A binder for this site has to solve two chemical problems at once. Much of the target's surface here is acidic, with aspartates and glutamates spread over helices and loops. Among those acids lie greasy and aromatic side chains: methionine, valine, leucine and tryptophan. The acids call for positive charge or hydrogen bonds, while the nonpolar patches call for side chains that shed water and fit closely. The target was a DUF4259 domain-containing protein from Actinomycetes.

Every structure and every binding outcome described here was computed, and none was measured in the laboratory.

Target sequence: MGAWGSGPFENDGAGDLIASIGHGDFTFESAEWAFEDDYLEVDGGQIAVALLELVLIVRADRKRDPAVEELALDAFADALTSERLTWLIEMVERTIASTDSELFELWDEQGPEELAAWRIPVVDGLEDLRVLSV

The binder was a 92-residue, three-helix miniprotein, and its first and third helices faced the target.

Starting binder sequence: DEEERRREERRRARYAYIFARQRRDLRDFIREQNTDDPQIQNFIRAIREILAEADEVLASGGGDTKERLRRLKRRLLRLFYSLYPYIRRLAQ

Predicted starting complex, target first:
């Protein structure tokens, strides 16, 4: 899955997710394939980070990224449950870990500045998600 | 067992989808960048070679196909994740 920046929607995984939501085809079950293995391939990481940003947009008044400005999020917001937020916390934790995360490894290979540029905003968003899921 | 076989079939289909998507991404990138930068041309050539090998692996269907496709995907991803920071530096 390609990427053209370090932002939550600047990659193919997020693009596919946005398209699925826009067509009314997204379910949390439809994303499970990307997280089945102990080793998290990049696809799962991209999906997890994009889902994190969408949850913050619908639940925490996060300013909409231009990439999702016209995306209808009512059905997505209605699908959020405590169990799904807990699951997402775990999947984002897997994504930012230094082990068993392909997305982490790919940014880490670009050096500490590129890794931090990607990772720090995700860590901050994860903390916001934890507050929402009490 | 049968559940595990279905998981492997779905994963193989996902790899095929991923490589097809990356082929489209490469075509769009070439059209938009339109540059003779030697390093960008090296990236393009390396990506094309990986995509061609992925086609051969998908067509052959050997017993180690999943592992071969996984390694090709990783090589491709390293190139894409190197390319963005390089282009960003060129624009500065």
């Amino acid at each position: 899955m390609g990427a053209w920046g370090s932002g939550p929607f600047e990659n193919d995984g997020a693009g596919d997710l946005i398209a699925s939501i826009g067509h009314g085809d997204f379910t949390f079950e439809s994303a499970e394939w990307a997280f089945e293995d102990d080793y998290l391939e990049v696809d799962g990481g991209q999906i997890a980070v994009a889902l994190l940003e969408l949850v913050l947009i619908v639940r925490a008044d996060r300013k909409r990224d231009p990439a999702v400005e016209e995306l209808a999020l009512d059905a997505f917001a209605d699908a959020l449950t405590s169990e799904r937020l807990t699951w997402l916390i775990e999947m984002v934790e897997r994504t930012i870990a230094s082990t068993d995360s392909e997305l982490f490894e790919l940014w880490d290979e670009q050096g500490p500045e590129e890794l931090a540029a990607w990772r720090i905003p995700v860590v901050d968003g994860l903390e916001d998600l934890r507050v929402l899921s009490v | 067992d049968e559940e595990e076989r279905r998981r492997e079939e779905r994963r193989r289909a996902r790899y095929a989808y991923i490589f097809a998507r990356q082929r489209r991404d490469l075509r769009d990138f070439i059209r938009e960048q339109n540059t003779d930068d030697p390093q960008i041309q090296n990236f393009i050539r390396a990506i094309r070679e990986i995509l061609a090998e992925a086609d051969e692996v998908l067509a052959s269907g050997g017993g180690d196909t999943k592992e071969r496709l996984r390694r090709l995907k990783r090589r491709l991803l390293r190139l894409f994740y190197s390319l963005y920071p390089y282009i960003r530096r060129l624009a500065q």

In the starting model, binder arginines R7, R11 and R21 on helix 1 paired with target acids E36, D37, D12 and D16. On helix 3, K73, R74, R78 and R88 did similar work, while L77, Y81 and Y84 covered the nonpolar patches. Changes were tried one step at a time on the parent sequence, meaning the best design so far.

## Step 1: L77→A

Binder residue L77 sits on helix 3, where its side chain lay against target residues M1, V42 and L106. The change to alanine cut that side chain down to a single methyl group.

The modelled interaction stayed about as strong as before, and the parent sequence was kept. A77 had only marginal contact with the three target residues, and binder Q22 lost its contacts with M1, G2 and D12. New contacts from binder R11, Y15 and R70 to target W33 and E41 may have made up for the loss.

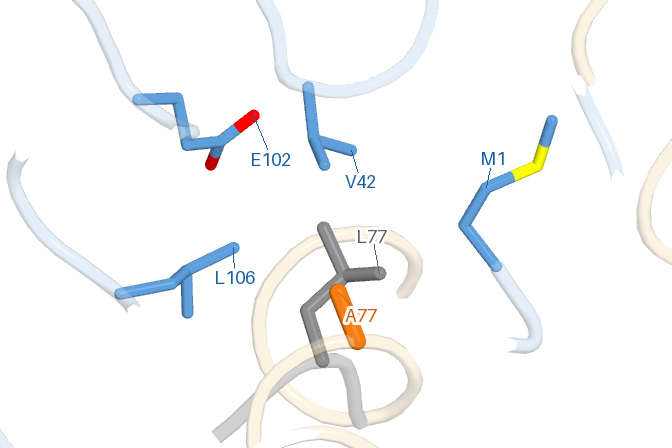
L77→A near target residues M1, V42, E102 and L106, with the old side chain in gray, the new one in orange and the target's residues in blue. Each close-up shows one of several predicted models, with close polar atoms joined by dashes; the text counts only contacts that most of the models share.

## Step 2: L77→I

The same leucine was changed to isoleucine, which has the same atoms but branches closer to the backbone. The starting contacts were again M1, V42 and L106.

This change was predicted to weaken binding, so L77 stayed. I77 still touched all three target residues, so the contact list doesn't explain the result. The different branching may have fitted the pocket less well, but that is only an inference.

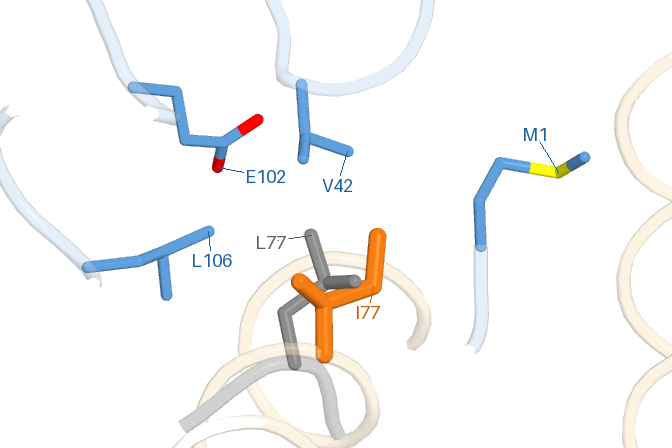
L77→I near target residues M1, V42, E102 and L106.

## Step 3: L77→F

Next, phenylalanine replaced L77, putting a flat aromatic ring where the leucine had met M1, V42 and L106.

The computed binding was essentially unchanged, and the parent sequence stood. F77 touched G2 and V42 but no longer M1 or L106. Binder D25 and F29 picked up contact with M1 as I18 and Q22 let go of it. The likeliest reading is that one set of nonpolar contacts was traded for another.

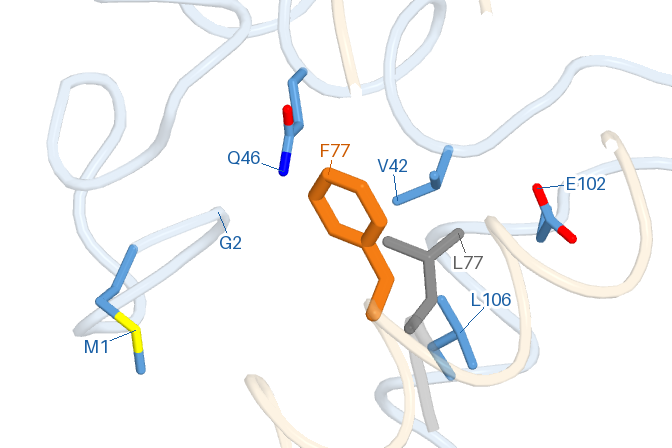
L77→F near target residues M1, G2, V42, Q46, E102 and L106.

## Step 4: K73→H

K73, one helical turn before L77, formed salt bridges with target acids E41 and D43. The change to histidine put a smaller, usually neutral ring there.

The complex was predicted to be less stable, and K73 was retained. H73 hydrogen-bonded to the backbone of M1 instead of pairing with the two acids. Binder R14 did form a new salt bridge with D43, but apparently that was not enough. Loss of a dependable positive charge is the probable cause.

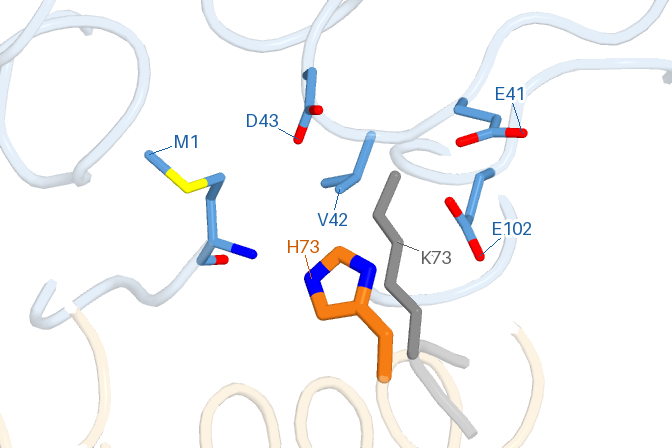
K73→H near target residues M1, E41, V42, D43 and E102.

## Step 5: P85→V

P85, farther along helix 3, rested against target residue E114. The change to valine swapped proline's ring for a branched, nonpolar side chain.

Here the design was predicted to bind more tightly, and V85 entered the parent sequence. V85 reached Q110 as well as E114, and binder R89 gained a salt bridge with E114. This wider contact, together with the added charge pairing, plausibly accounts for the gain.

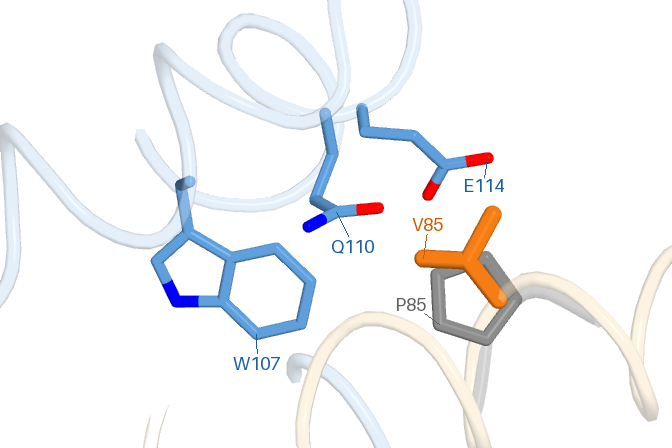
P85→V near target residues W107, Q110 and E114.

## Step 6: T65→V

T65 lies near the start of helix 3 and had no lasting contact with the target. Valine is close to threonine in size but lacks its hydroxyl group.

The predicted binding did not noticeably move, and T65 remained. V65 made no lasting target contact either, which fits a position away from the interface.

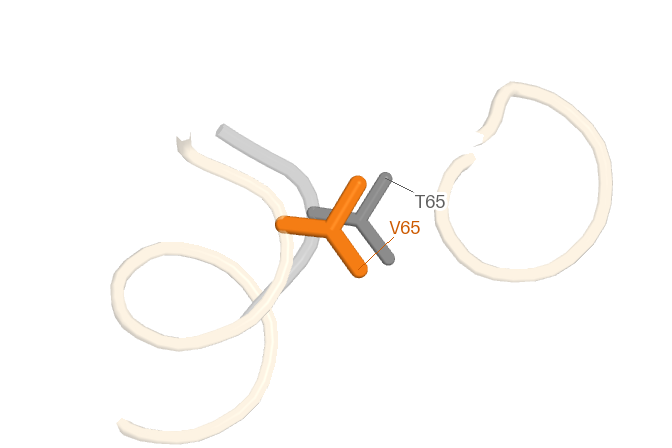
T65→V, with no target residue close enough to be drawn.

## Step 7: R14→F, Y17→K and L77→R

Three changes were made together. On helix 1, R14 had lain against W33, and Y17 had touched and hydrogen-bonded to D16. On helix 3, L77 had covered M1, V42 and L106.

The combination was computed to be unfavorable, and none of it was carried forward. F14 touched W33 and D43, while K17 had no steady target contact. R77 formed salt bridges with D12 and D43 and kept contact with V42 and L106, but binder R74 lost its pairings with E102 and E109. Crowding several positive charges together may have disturbed the existing network, though the three changes can't be separated.

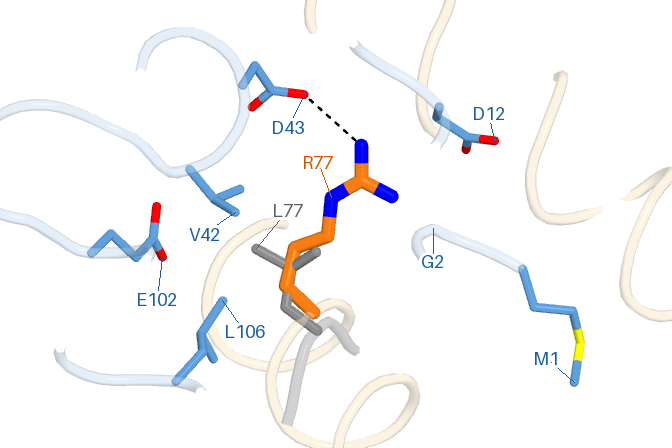
L77→R near target residues M1, G2, D12, V42, D43, E102 and L106.

## Step 8: F80→I

In the parent sequence, F80 on helix 3 only grazed target residue A3. Isoleucine gave this position a smaller, branched nonpolar side chain.

The modelled affinity held roughly level, so F80 stayed. I80 settled against G2. Around it, K73 exchanged its salt bridge with D43 for one with E102, and R14 paired with D43. These shifts may have largely cancelled out.

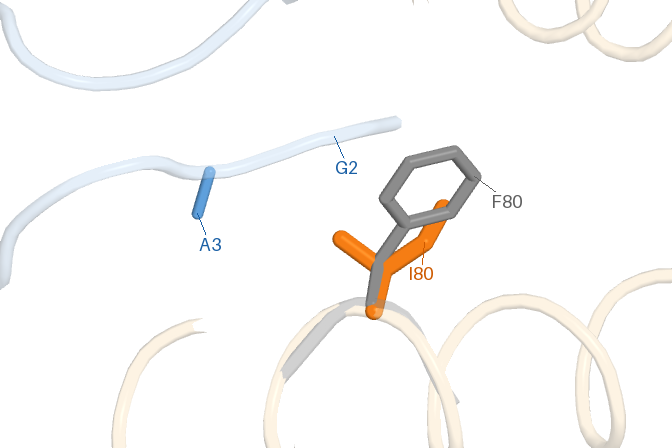
F80→I near target residues G2 and A3.

## Step 9: R78→M

R78, on helix 3, formed a salt bridge with target E109. Methionine removed the charge but kept a long, flexible side chain.

The prediction came out nearly level with the parent sequence, which was left as it was. M78 lay against L106 and E109. R74 lost its salt bridge with E109, and K73 lost its pairing with D43, although R14 gained one there. Nonpolar contact with L106 may have offset the lost charge pairing.

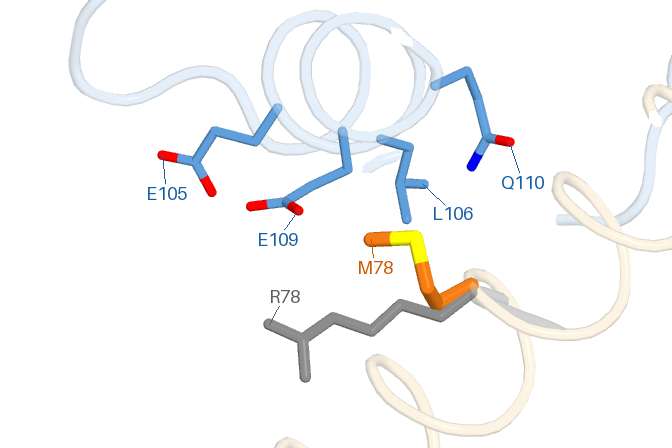
R78→M near target residues E105, L106, E109 and Q110.

## Step 10: Q22→R, K73→V and Y84→M

Again three changes came together. Q22 on helix 1 touched M1 and hydrogen-bonded to D12 and to the backbone of G2. On helix 3, K73 held E41 and D43 by salt bridges, and Y84 covered W4, G5 and W107.

The set was predicted to bind more weakly, and all three changes were dropped. R22 formed a salt bridge with D12, V73 had no steady target contact, and M84 touched A3, W4 and W107. Losing the lysine's charge is a plausible contributor, but this step can't say how much each change mattered.

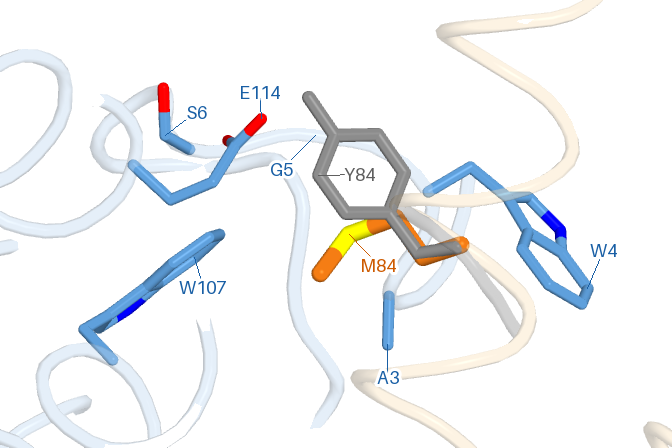
Y84→M near target residues A3, W4, G5, S6, W107 and E114.

## Step 11: Y84→F

Y84 was then changed alone, to phenylalanine. This kept the ring that covered W4, G5 and W107 and removed only the hydroxyl group.

Binding was computed to be about equal, and Y84 was kept. F84 touched the same three target residues. The tyrosine had shown no hydrogen bond to the target, so the hydroxyl probably added little.

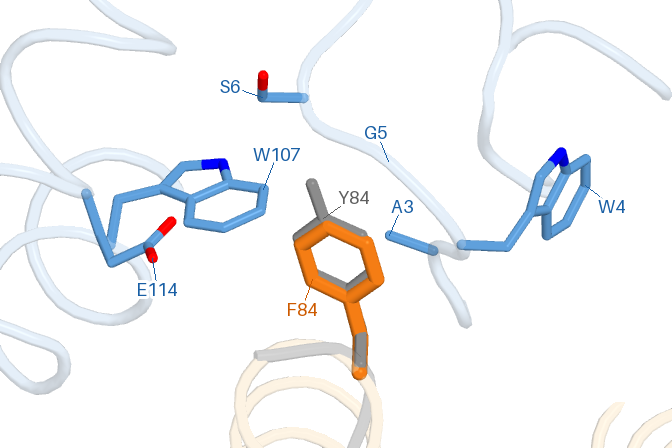
Y84→F near target residues A3, W4, G5, S6, W107 and E114.

## Step 12: Y81→W

Y81, near the middle of the helix 3 contact, lay against A3, L103, L106 and W107 and hydrogen-bonded to Q46. Tryptophan offered a larger aromatic surface.

No clear difference in predicted binding emerged, and the parent sequence went on unaltered. W81 added contact with V42 and Q110 but lost the hydrogen bond to Q46, and R89 lost its salt bridge with E114. The broader nonpolar contact may have been balanced by the lost polar ones.

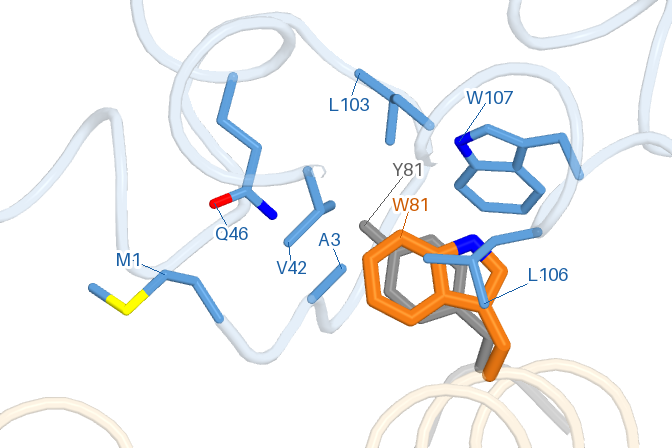
Y81→W near target residues M1, A3, V42, Q46, L103, L106 and W107.

## Step 13: K73→S, F80→Y and V85→F

These three changes all fell on helix 3. K73 was paired with E41 and D43, F80 grazed A3, and V85 rested against Q110 and E114.

The complex was predicted to be strongly destabilized, by a large margin, and the parent sequence stayed. S73 and Y80 had no steady target contact. F85 touched W107, Q110 and E114, but binder S82 lost its hydrogen bond to Q110 and R89 its salt bridge with E114. The loss of several polar and charged contacts at once fits the result, without showing which change did the most harm.

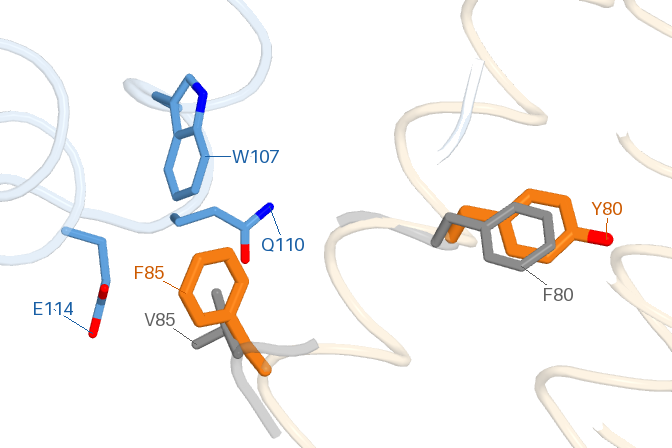
V85→F and F80→Y near target residues W107, Q110 and E114.

## Step 14: L77→M

Position 77 came up once more, this time with methionine, which is longer and more flexible than leucine. L77 was still covering M1, V42 and L106.

The modelled interaction was neither clearly stronger nor clearly weaker, and L77 held its place. M77 kept V42 and L106 but not M1, which was now touched by binder D25 and F29. Similar nonpolar character probably explains the small effect.

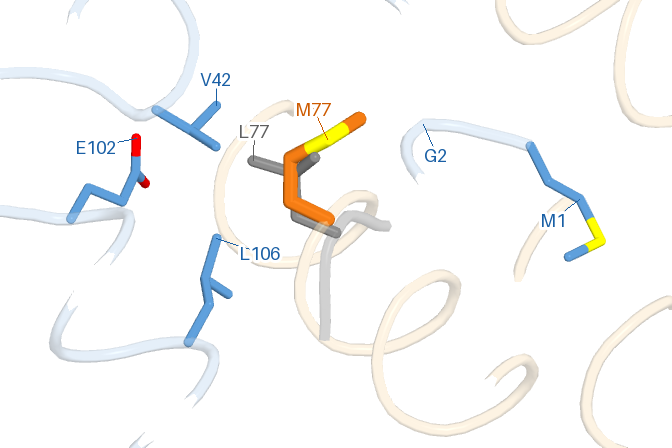
L77→M near target residues M1, G2, V42, E102 and L106.

## Step 15: I18→F, D25→Q and F80→I

Two of these changes were on helix 1. I18 touched M1, while D25 sat near target D12, placing two negative charges close together. The third, on helix 3, replaced F80, which grazed A3.

Together they were predicted to stabilize the complex, and all three joined the parent sequence. Q25 touched M1 and hydrogen-bonded to D12 and to the backbones of M1 and G2. I80 lay against M1 and G2, while F18 had no steady target contact. Relief of the repulsion at D12 is a likely contributor. F80→I had made little difference alone, but the shares of the other two changes remain unknown.

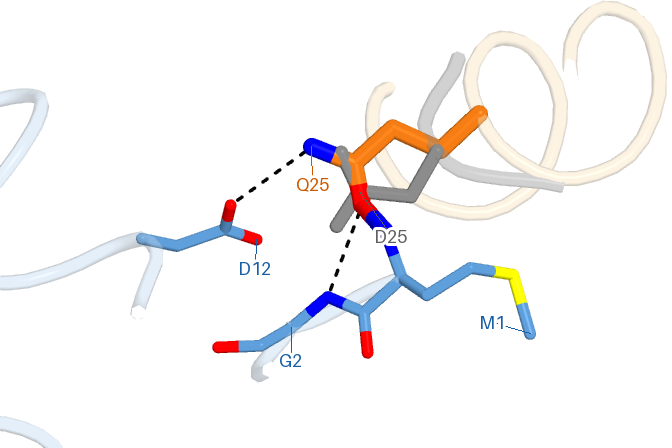
D25→Q near target residues M1, G2 and D12.

## Step 16: N42→E

N42 is on helix 2 of the binder and had no steady contact with the target. Glutamate added a negative charge there.

Predicted binding remained about the same, and N42 was kept. E42 also made no steady target contact, so a small effect is unsurprising.

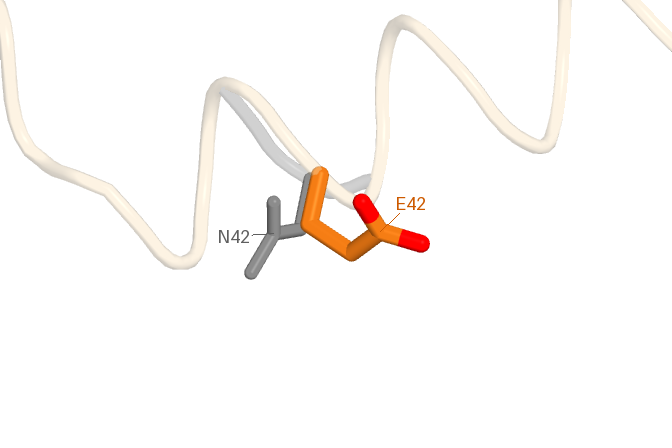
N42→E, with no target residue close enough to be drawn.

## Step 17: R11→K, Q22→E and Y84→P

On helix 1, R11 formed salt bridges with D37 and E41, and Q22 hydrogen-bonded to D12 and to the backbone of G2. On helix 3, Y84 covered W4, G5 and W107.

The three changes together left the computed binding roughly where it was, and the parent sequence was retained. K11 kept only D37, E22 brought a negative charge near D12, and P84 touched only W4. Q25 also lost its hydrogen bonds. The contacts alone would suggest a loss, so they don't explain this result.

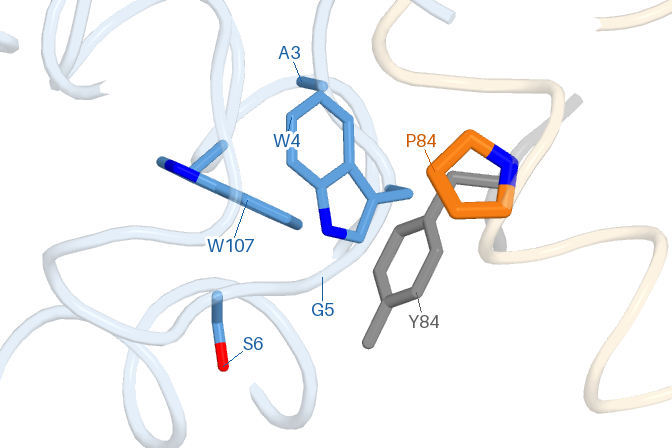
Y84→P near target residues A3, W4, G5, S6 and W107.

## The final design

The best design overall was the parent sequence from step 15, carrying I18→F, D25→Q, F80→I and P85→V. It was predicted to bind more tightly than the starting design.

Final binder sequence: DEEERRREERRRARYAYFFARQRRQLRDFIREQNTDDPQIQNFIRAIREILAEADEVLASGGGDTKERLRRLKRRLLRLIYSLYVYIRRLAQ

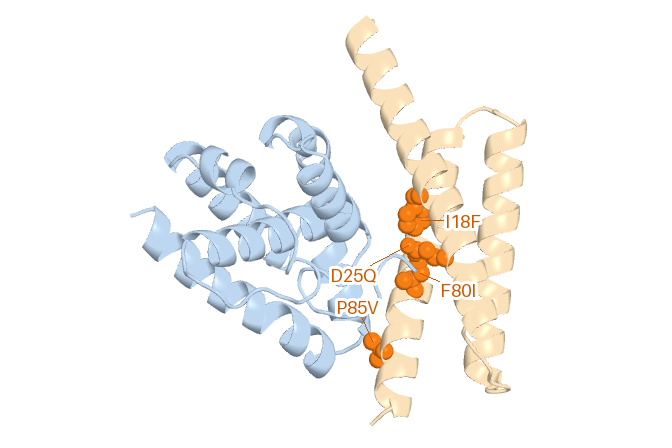
The whole final complex, with the target in pale blue, the binder in pale orange and the side chains that differ from the start as orange spheres.

## What this target wants from a binder

The predictions favored positive charge facing the target's acids, most clearly at binder position 73. Lysine there paired with E41 and D43. Histidine alone was predicted to be worse, and both sets of changes that removed the lysine also did worse. R11, R21, R74, R88 and R89 made similar pairings in the final model, though most were never tested alone. Not every charge was essential, since R78→M cost little.

Near D12, M1 and G2, the favored set of changes had a neutral, hydrogen-bonding glutamine at position 25 in place of an aspartate. Avoiding negative charge there is sensible, but the evidence comes from a combined step.

Position 77 suited a nonpolar side chain. Leucine, methionine, phenylalanine and even alanine scored alike, while isoleucine did worse. Position 85 favored valine over proline, and phenylalanine appeared there only in a set that did far worse. At 81 and 84, aromatic side chains covered the target's nonpolar patch well, and swapping one ring for another changed little. Position 80 accepted isoleucine.

Positions 42 and 65 made no steady contact, and the changes there barely mattered. The predictions therefore favor keeping the lysine at 73, placing compact nonpolar groups at 77 and 85, and keeping negative charge away from the target's acids.